Target, an RES domain-containing protein from Cytophagales: MDCYRIVLRTHAATPLGFGQGAGRWNSRLHPVIYASSSVSLAMTEYLCIKGHALLESPWSLLTYRVQGDIPYLETDSLPKGWDTRPYALISQQLGDDWQRRQTSVALKVPSARLLLSAYPREHNVVLNPFHPEFLSKVKVKAVEDLYFHLNNWATGKSNPVR

Starting antibody Fv: VH: EVQLVESGGGLVQPGRSLRLSCAASGFDFEYYIMHWVRQVPGKGLEWVSGILPDGSPIGYVKSVKGRFTISRDNAKNSLYLQMNSLRAEDTALYYCVKLNFYEDLTEEFHSWGQGTLVTVSS VL: DIQMTQSPSTLSASVGDRVTITCRASQSIYEALAWYQQKPGKAPKFLIYKASSLARGTPSRFSGSGDGTEFSLTISSLQPDDFATYYCLELYQPLFTFGQGTKVEIK

Predicted starting complex, target first:
Amino acid sequence: MDCYRIVLRTHAATPLGFGQGAGRWNSRLHPVIYASSSVSLAMTEYLCIKGHALLESPWSLLTYRVQGDIPYLETDSLPKGWDTRPYALISQQLGDDWQRRQTSVALKVPSARLLLSAYPREHNVVLNPFHPEFLSKVKVKAVEDLYFHLNNWATGKSNPVR
Amino acid sequence: EVQLVESGGGLVQPGRSLRLSCAASGFDFEYYIMHWVRQVPGKGLEWVSGILPDGSPIGYVKSVKGRFTISRDNAKNSLYLQMNSLRAEDTALYYCVKLNFYEDLTEEFHSWGQGTLVTVSS
Amino acid sequence: DIQMTQSPSTLSASVGDRVTITCRASQSIYEALAWYQQKPGKAPKFLIYKASSLARGTPSRFSGSGDGTEFSLTISSLQPDDFATYYCLELYQPLFTFGQGTKVEIK
């Protein structure tokens, strides 16, 4: 399947690179890569996190192809509070366990930005760059300049949490 | 300022062991992936091994697998390379290297120490 | 595994010369290539990232070009400080793969 990631343009110099930070599905001790099932979802995630600040930076769109079947996180397995804003330890612990166990290269997870009824039709993808099969199963298919076109009167806030 | 100071190099006979250390400062060491990279004098650079923040090894270059062990002590901000059954081809300058995350980058993807020389000869 | 092939191995040049070093990747790495400079007894110094972007402090006489599998580093007018060994490094993977290096020597 294809999945999509937005990075600062300078970060496209390392297309399989990643950040240090914690996210909804990882702590800082277990670095992972976040991507989305569609470009529109990836852009939605960034609009919700960055808001107005999107206009001040050049961005790139990375397209990954992930080979093989990618497991879904079952809805029944979602802990209470997984979708809080800001994110909390409960979903991070689940993601850290998945990453540490190396059970798959990637995991499909719901987006806290969408109604759960859209899952798994629309989803985010968490990639484990330290999985033994990562380099064989994850290929960079495209690296493209990405532009956000917001209205001049739009207001954004700097409070990104995943 | 990031500082990486390697130590523990020296002259050793083939078949012996040596332990390299790297003292790290100027960043939150426990959250960073660390690497050893070596350079045979007058030759190119070769990745040796890497280690995750949680202490799990990423892997080893084929020529050292089974002989070298990477480790870290996050409480001491220290990276280690235990080198057993040393061979003449292990003679190199060994660098401690920090992988920079996106949050650290302006334009630099790795931070390097000065290196420690290991010479393996009779 | 990605193989990086760098040429020439050694290059003799005079101050003021234009020099070009090439690097070939065994598969497309897009623009995920860096150039490093190394002088004897010192750690490698970062020059160029993303194939053509100058790192902070890199003199403007340095330029990089290429994408995909073919890349080059050019020094437009060689200076005394530029006699060194130059490496390409692929940044596509989280592991380090270097070219074998090009030593630029005084003629």

The site is mostly loop. The heavy chain covers target F18, L29 and F130, while the light chain lies along A13 to L16 and reaches V140 and V143. Binder residues carry H: or L: and are numbered sequentially along each chain; residues without a prefix belong to the target. All structures and binding outcomes here come from computation, not measurement.

The first mutant, H:Y32I/L:E31K, is predicted to be beneficial and becomes the best design so far. In CDR-L1, L:E31 has no stable partner, whereas L:K31 rests against A13 and forms a backbone-to-backbone hydrogen bond with it. H:I32 largely gives up the tyrosine's contact with Q20, which H:Y102 picks up as the pose shifts. The new backbone pairing may explain the gain, although neither mutation is tested alone.

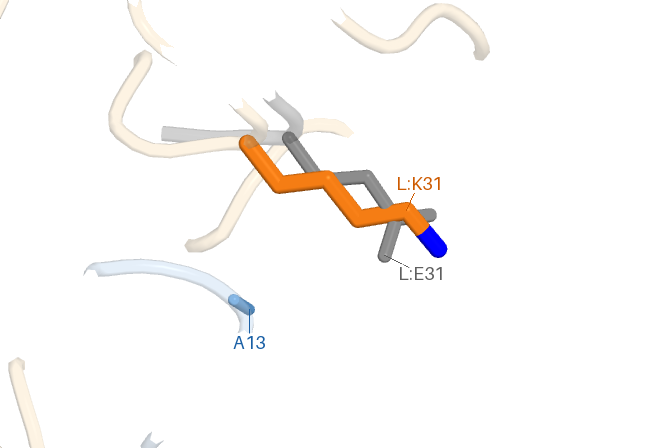
L:E31K beside A13, with the old side chain gray, the new one orange and the target blue. These views use one predicted model apiece and draw its polar contacts as dashes; only those that persist from model to model count as bonds in the text.

H:D54E/L:Y30V ranks worse. L:Y30 spans P15, V140 and V143, but valine reaches only V140. In CDR-H2, H:E54 touches L29 and H30 without the aspartate's hydrogen bond to H30. The binder moves, making some new contacts but breaking the backbone bonds from L:K31 to A13 and H:E103 to F18, apparently a poor trade.

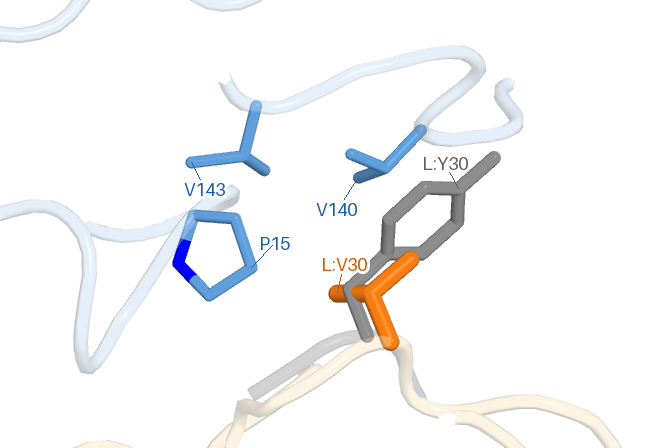
L:Y30V with target P15, V140 and V143.

For L:Y30L/L:K31L, the predicted effect is strongly negative. L:L30 keeps P15 but loses both target valines, and L:L31 stays against A13 without the backbone bond. Neighbouring L:A32 also leaves T14. Hydrophobicity alone seems insufficient here, perhaps because leucine lacks the breadth of an aromatic ring.

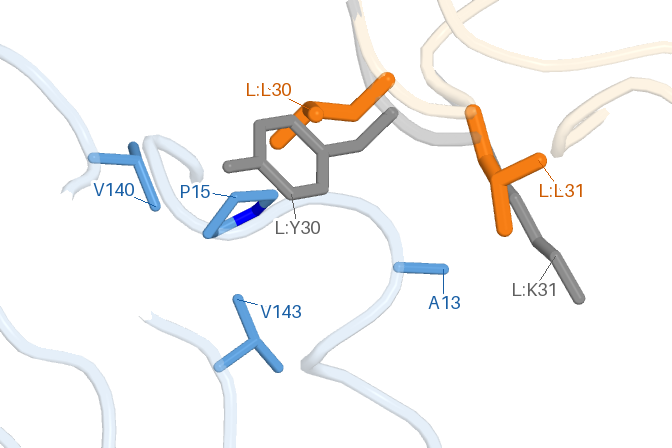
L:Y30L/L:K31L with target A13, P15, V140 and V143.

L:Y30E/L:Y92M/L:Q93E is expected to reduce affinity sharply. The mutant cannot be placed reliably, so only the old contacts offer clues: L:Y30 covers P15 and the valines, L:Y92 meets P15 and L16, and L:Q93 meets F134 and L135. Removing two rings and bringing two carboxylates to this nonpolar surface is probably costly.

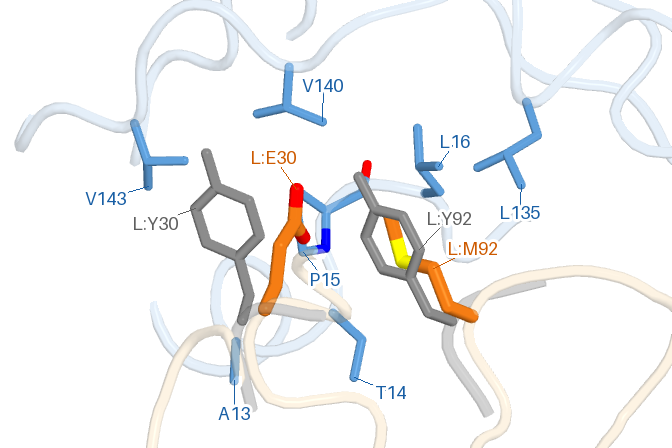
L:Y30E/L:Y92M near target P15, L16, L135, V140 and V143.

H:F101L/L:Q93G ranks better, and both mutations are carried forward. In CDR-H3, leucine keeps the phenylalanine's contact with F18, and nearby H:E103 gains G19. In CDR-L3, glycine gives up F134 and only grazes L135. Smaller residues may let the loops settle more comfortably, but the contacts do not clearly explain the gain.

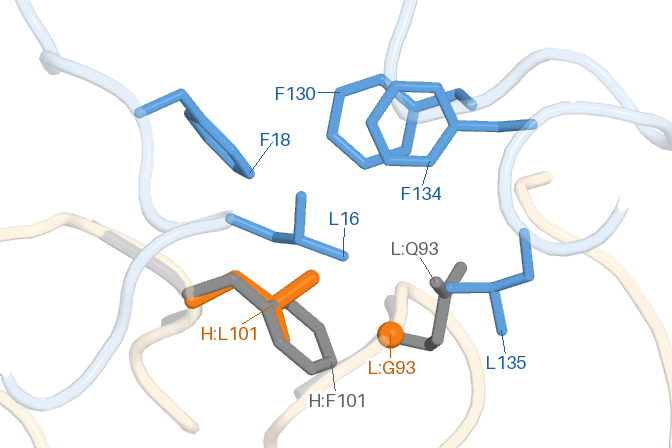
H:F101L/L:Q93G among target L16, F18, F130, F134 and L135.

H:D104M/H:F109L/L:A32D is predicted to be highly deleterious, and no dependable binding mode emerges. The original heavy-chain residues only brush H11 and Q20, respectively, while L:A32 sits directly against T14. Forcing a charge into the alanine's small space is a plausible cause, though changes to the shape of CDR-H3 could also contribute.

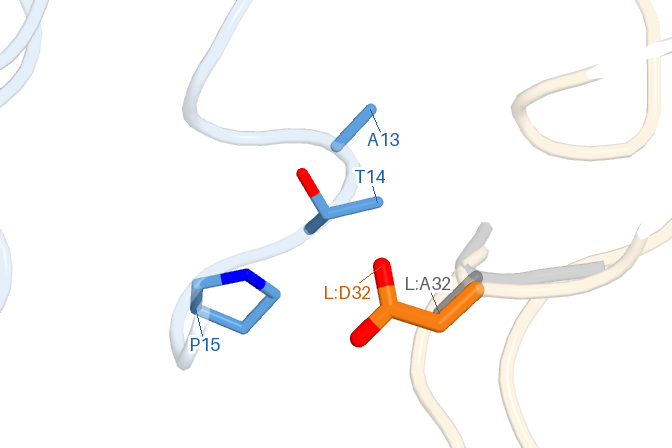
L:A32D beside target A13, T14 and P15.

H:D104F/L:A32T ranks far worse than the best design so far. Neither new residue holds a steady contact, so the faint touch on H11 and the packing against T14 both disappear. The pose shifts, and H:Y102 loses F18, G19 and Q20. Even an uncharged threonine may be too bulky at L:32, but this mutant also removes H:D104, as the previous one does.

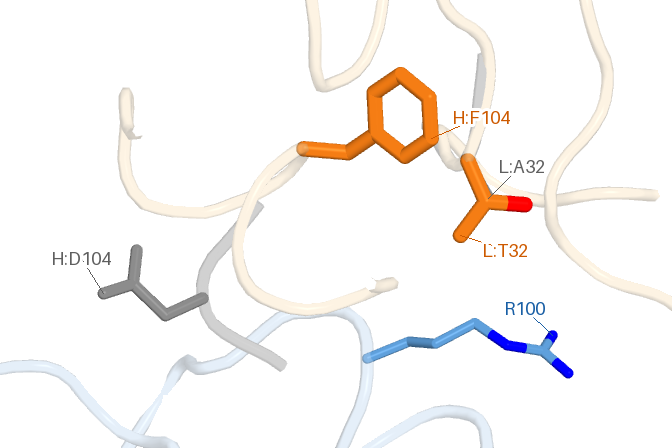
H:D104F/L:A32T, with target R100 drawn.

The predicted effect of H:P53F/H:D54Y is strongly negative. Beforehand, H:P53 lies against L29, and H:D54 hydrogen-bonds to H30 and forms a salt bridge with R100. The mutant has no trustworthy pose. Two large rings probably crowd this CDR-H2 turn, while also removing the proline's rigidity and the aspartate's charge.

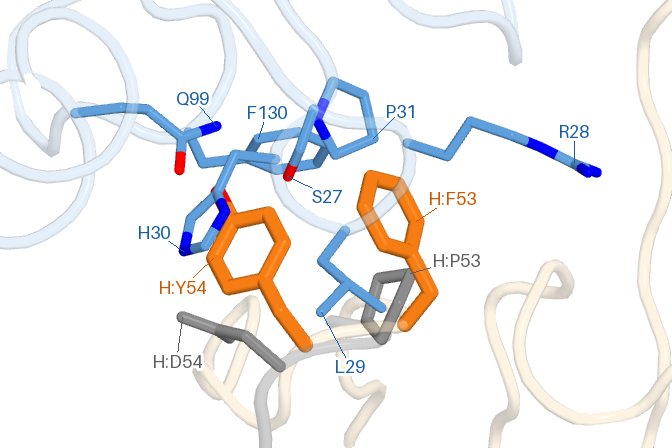
H:P53F/H:D54Y near target S27 to P31, Q99 and F130.

H:L52I/L:Y30F/L:P94V is expected to enhance affinity and becomes the best design so far. H:I52 retains F130, and L:F30 retains P15, V140 and V143, suggesting that the tyrosine hydroxyl is dispensable. Where L:P94 touches F130 and L135, valine meets F18, P129 and F130. CDR-H2 also draws closer, with H:P53 reaching P31 and H:D54 forming a backbone bond with L29. Either region could account for the improvement.

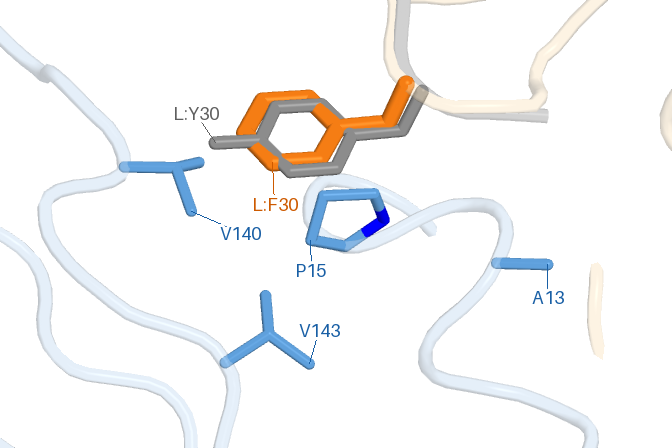
L:Y30F with target A13, P15, V140 and V143.

H:I33V/H:L101I is predicted to be neutral and is not kept. The shorter H:V33 holds F130 but loses F18, H:I101 meets F18 as leucine does, and H:E103 gains G17. This hydrophobic patch appears to tolerate modest aliphatic swaps.

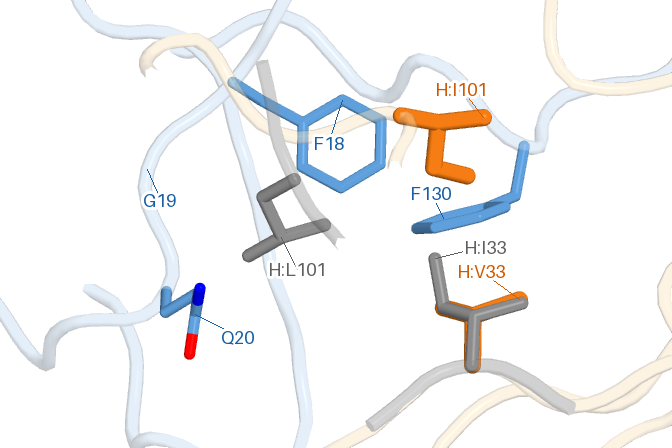
H:I33V/H:L101I with target F18, G19, Q20 and F130.

H:D54E/L:G93N ranks about level with the best design so far, which stays in place. Glutamate preserves the backbone bond to L29 and the packing against L29 and H30, but again lacks the hydrogen bond to H30. Asparagine restores fuller contact with L135. These changes may offset each other, or both may matter little.

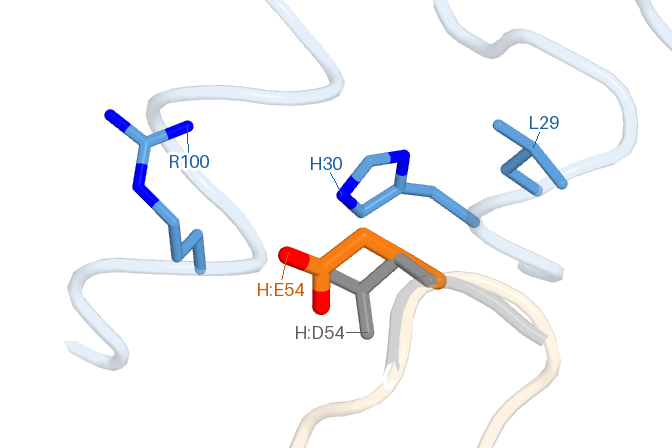
H:D54E beside target L29, H30 and R100.

H:Y31M/H:Y102L/L:F30Y is expected to reduce affinity greatly, and its placement on the target is uncertain. Tyrosine at L:30 is accommodated in earlier designs, so suspicion falls on the heavy chain. There H:Y31 lies against R28 and L29, and H:Y102 covers H11, G17 and F18. Methionine and leucine may be poor substitutes for these flat rings.

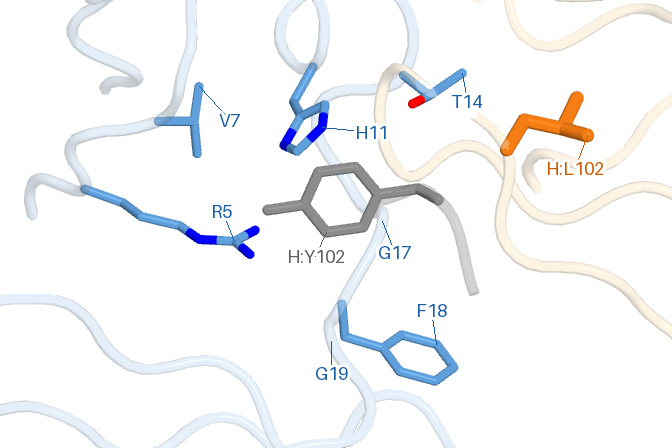
H:Y102L among target R5, V7, H11, T14 and G17 to G19.

L:F30P/L:A32T is predicted to be severely deleterious, with no reliable model of the complex. It replaces both the ring over P15, V140 and V143 and the methyl group against T14. Proline could also distort CDR-L1 right beside the backbone bond to A13.

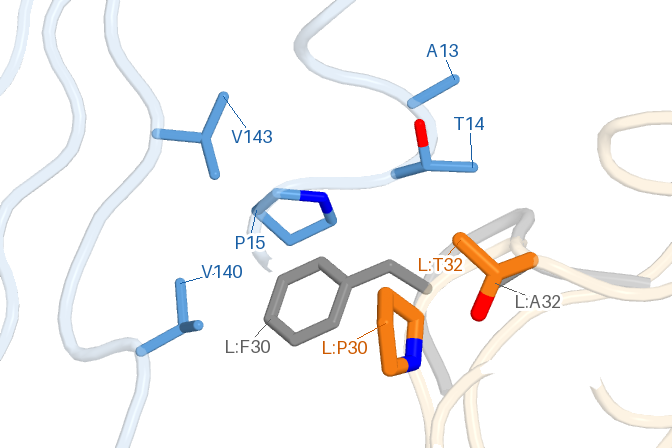
L:F30P/L:A32T with target A13 to P15, V140 and V143.

H:I32D/L:K50M/L:Y92T ranks much worse. H:D32 turns a marginal contact with Q20 into a hydrogen bond. However, L:M50 in CDR-L2 keeps only A13, losing the lysine's bond to the T10 backbone, and L:T92 merely skims L16 and L135, where tyrosine packs against both and P15. The light-chain losses probably outweigh the new bond.

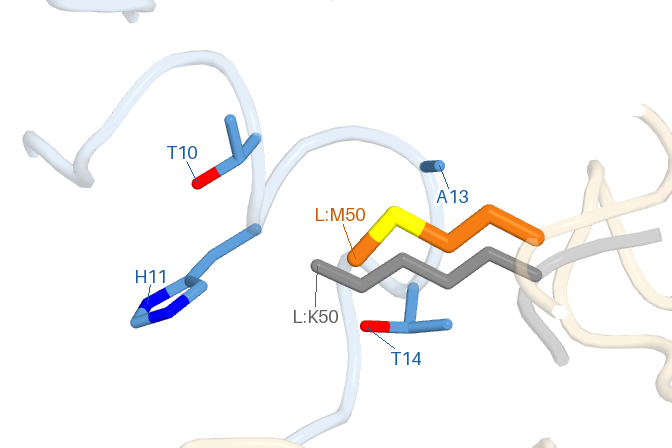
L:K50M near target T10, H11, A13 and T14.

The best design overall carries H:Y32I/H:L52I/H:F101L and L:Y30F/L:E31K/L:Q93G/L:P94V. It ranks far better than the start, and its interface is predicted with confidence.

Final sequence: VH: EVQLVESGGGLVQPGRSLRLSCAASGFDFEYIIMHWVRQVPGKGLEWVSGIIPDGSPIGYVKSVKGRFTISRDNAKNSLYLQMNSLRAEDTALYYCVKLNLYEDLTEEFHSWGQGTLVTVSS VL: DIQMTQSPSTLSASVGDRVTITCRASQSIFKALAWYQQKPGKAPKFLIYKASSLARGTPSRFSGSGDGTEFSLTISSLQPDDFATYYCLELYGVLFTFGQGTKVEIK

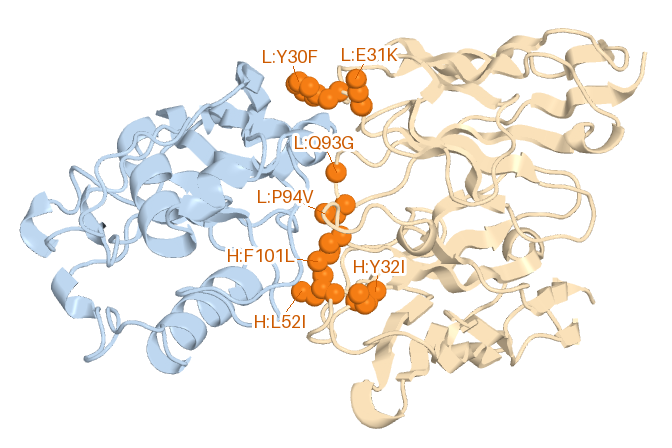
The final complex, with the target pale blue, the binder pale orange and side chains that differ from the start as orange spheres.

The predictions favor a binder that covers two hydrophobic patches and hydrogen-bonds to the loop backbone beside them. Every mutant combines mutations, so preferences at single positions remain inferences. For the patch around P15, L16 and V140, they favor aromatic rings at L:30 and L:92, supported by a small L:A32 against T14, L:K31 pairing with the A13 backbone and L:K50 reaching the T10 backbone. Around F18 and F130, they favor medium aliphatic side chains at H:33, H:52, H:58, H:101 and L:94, with tyrosine at H:102. The R28 to P31 loop suits H:Y31 and a compact turn of H:P53 followed by an acidic residue, while L:93 needs no side chain at all.

The changes to avoid, by these predictions, are replacing the ring at L:30, L:92, H:31 or H:102 with a nonaromatic residue, enlarging L:32, crowding H:53 and H:54 with aromatics, and pointing acidic side chains at the nonpolar surface under the light chain.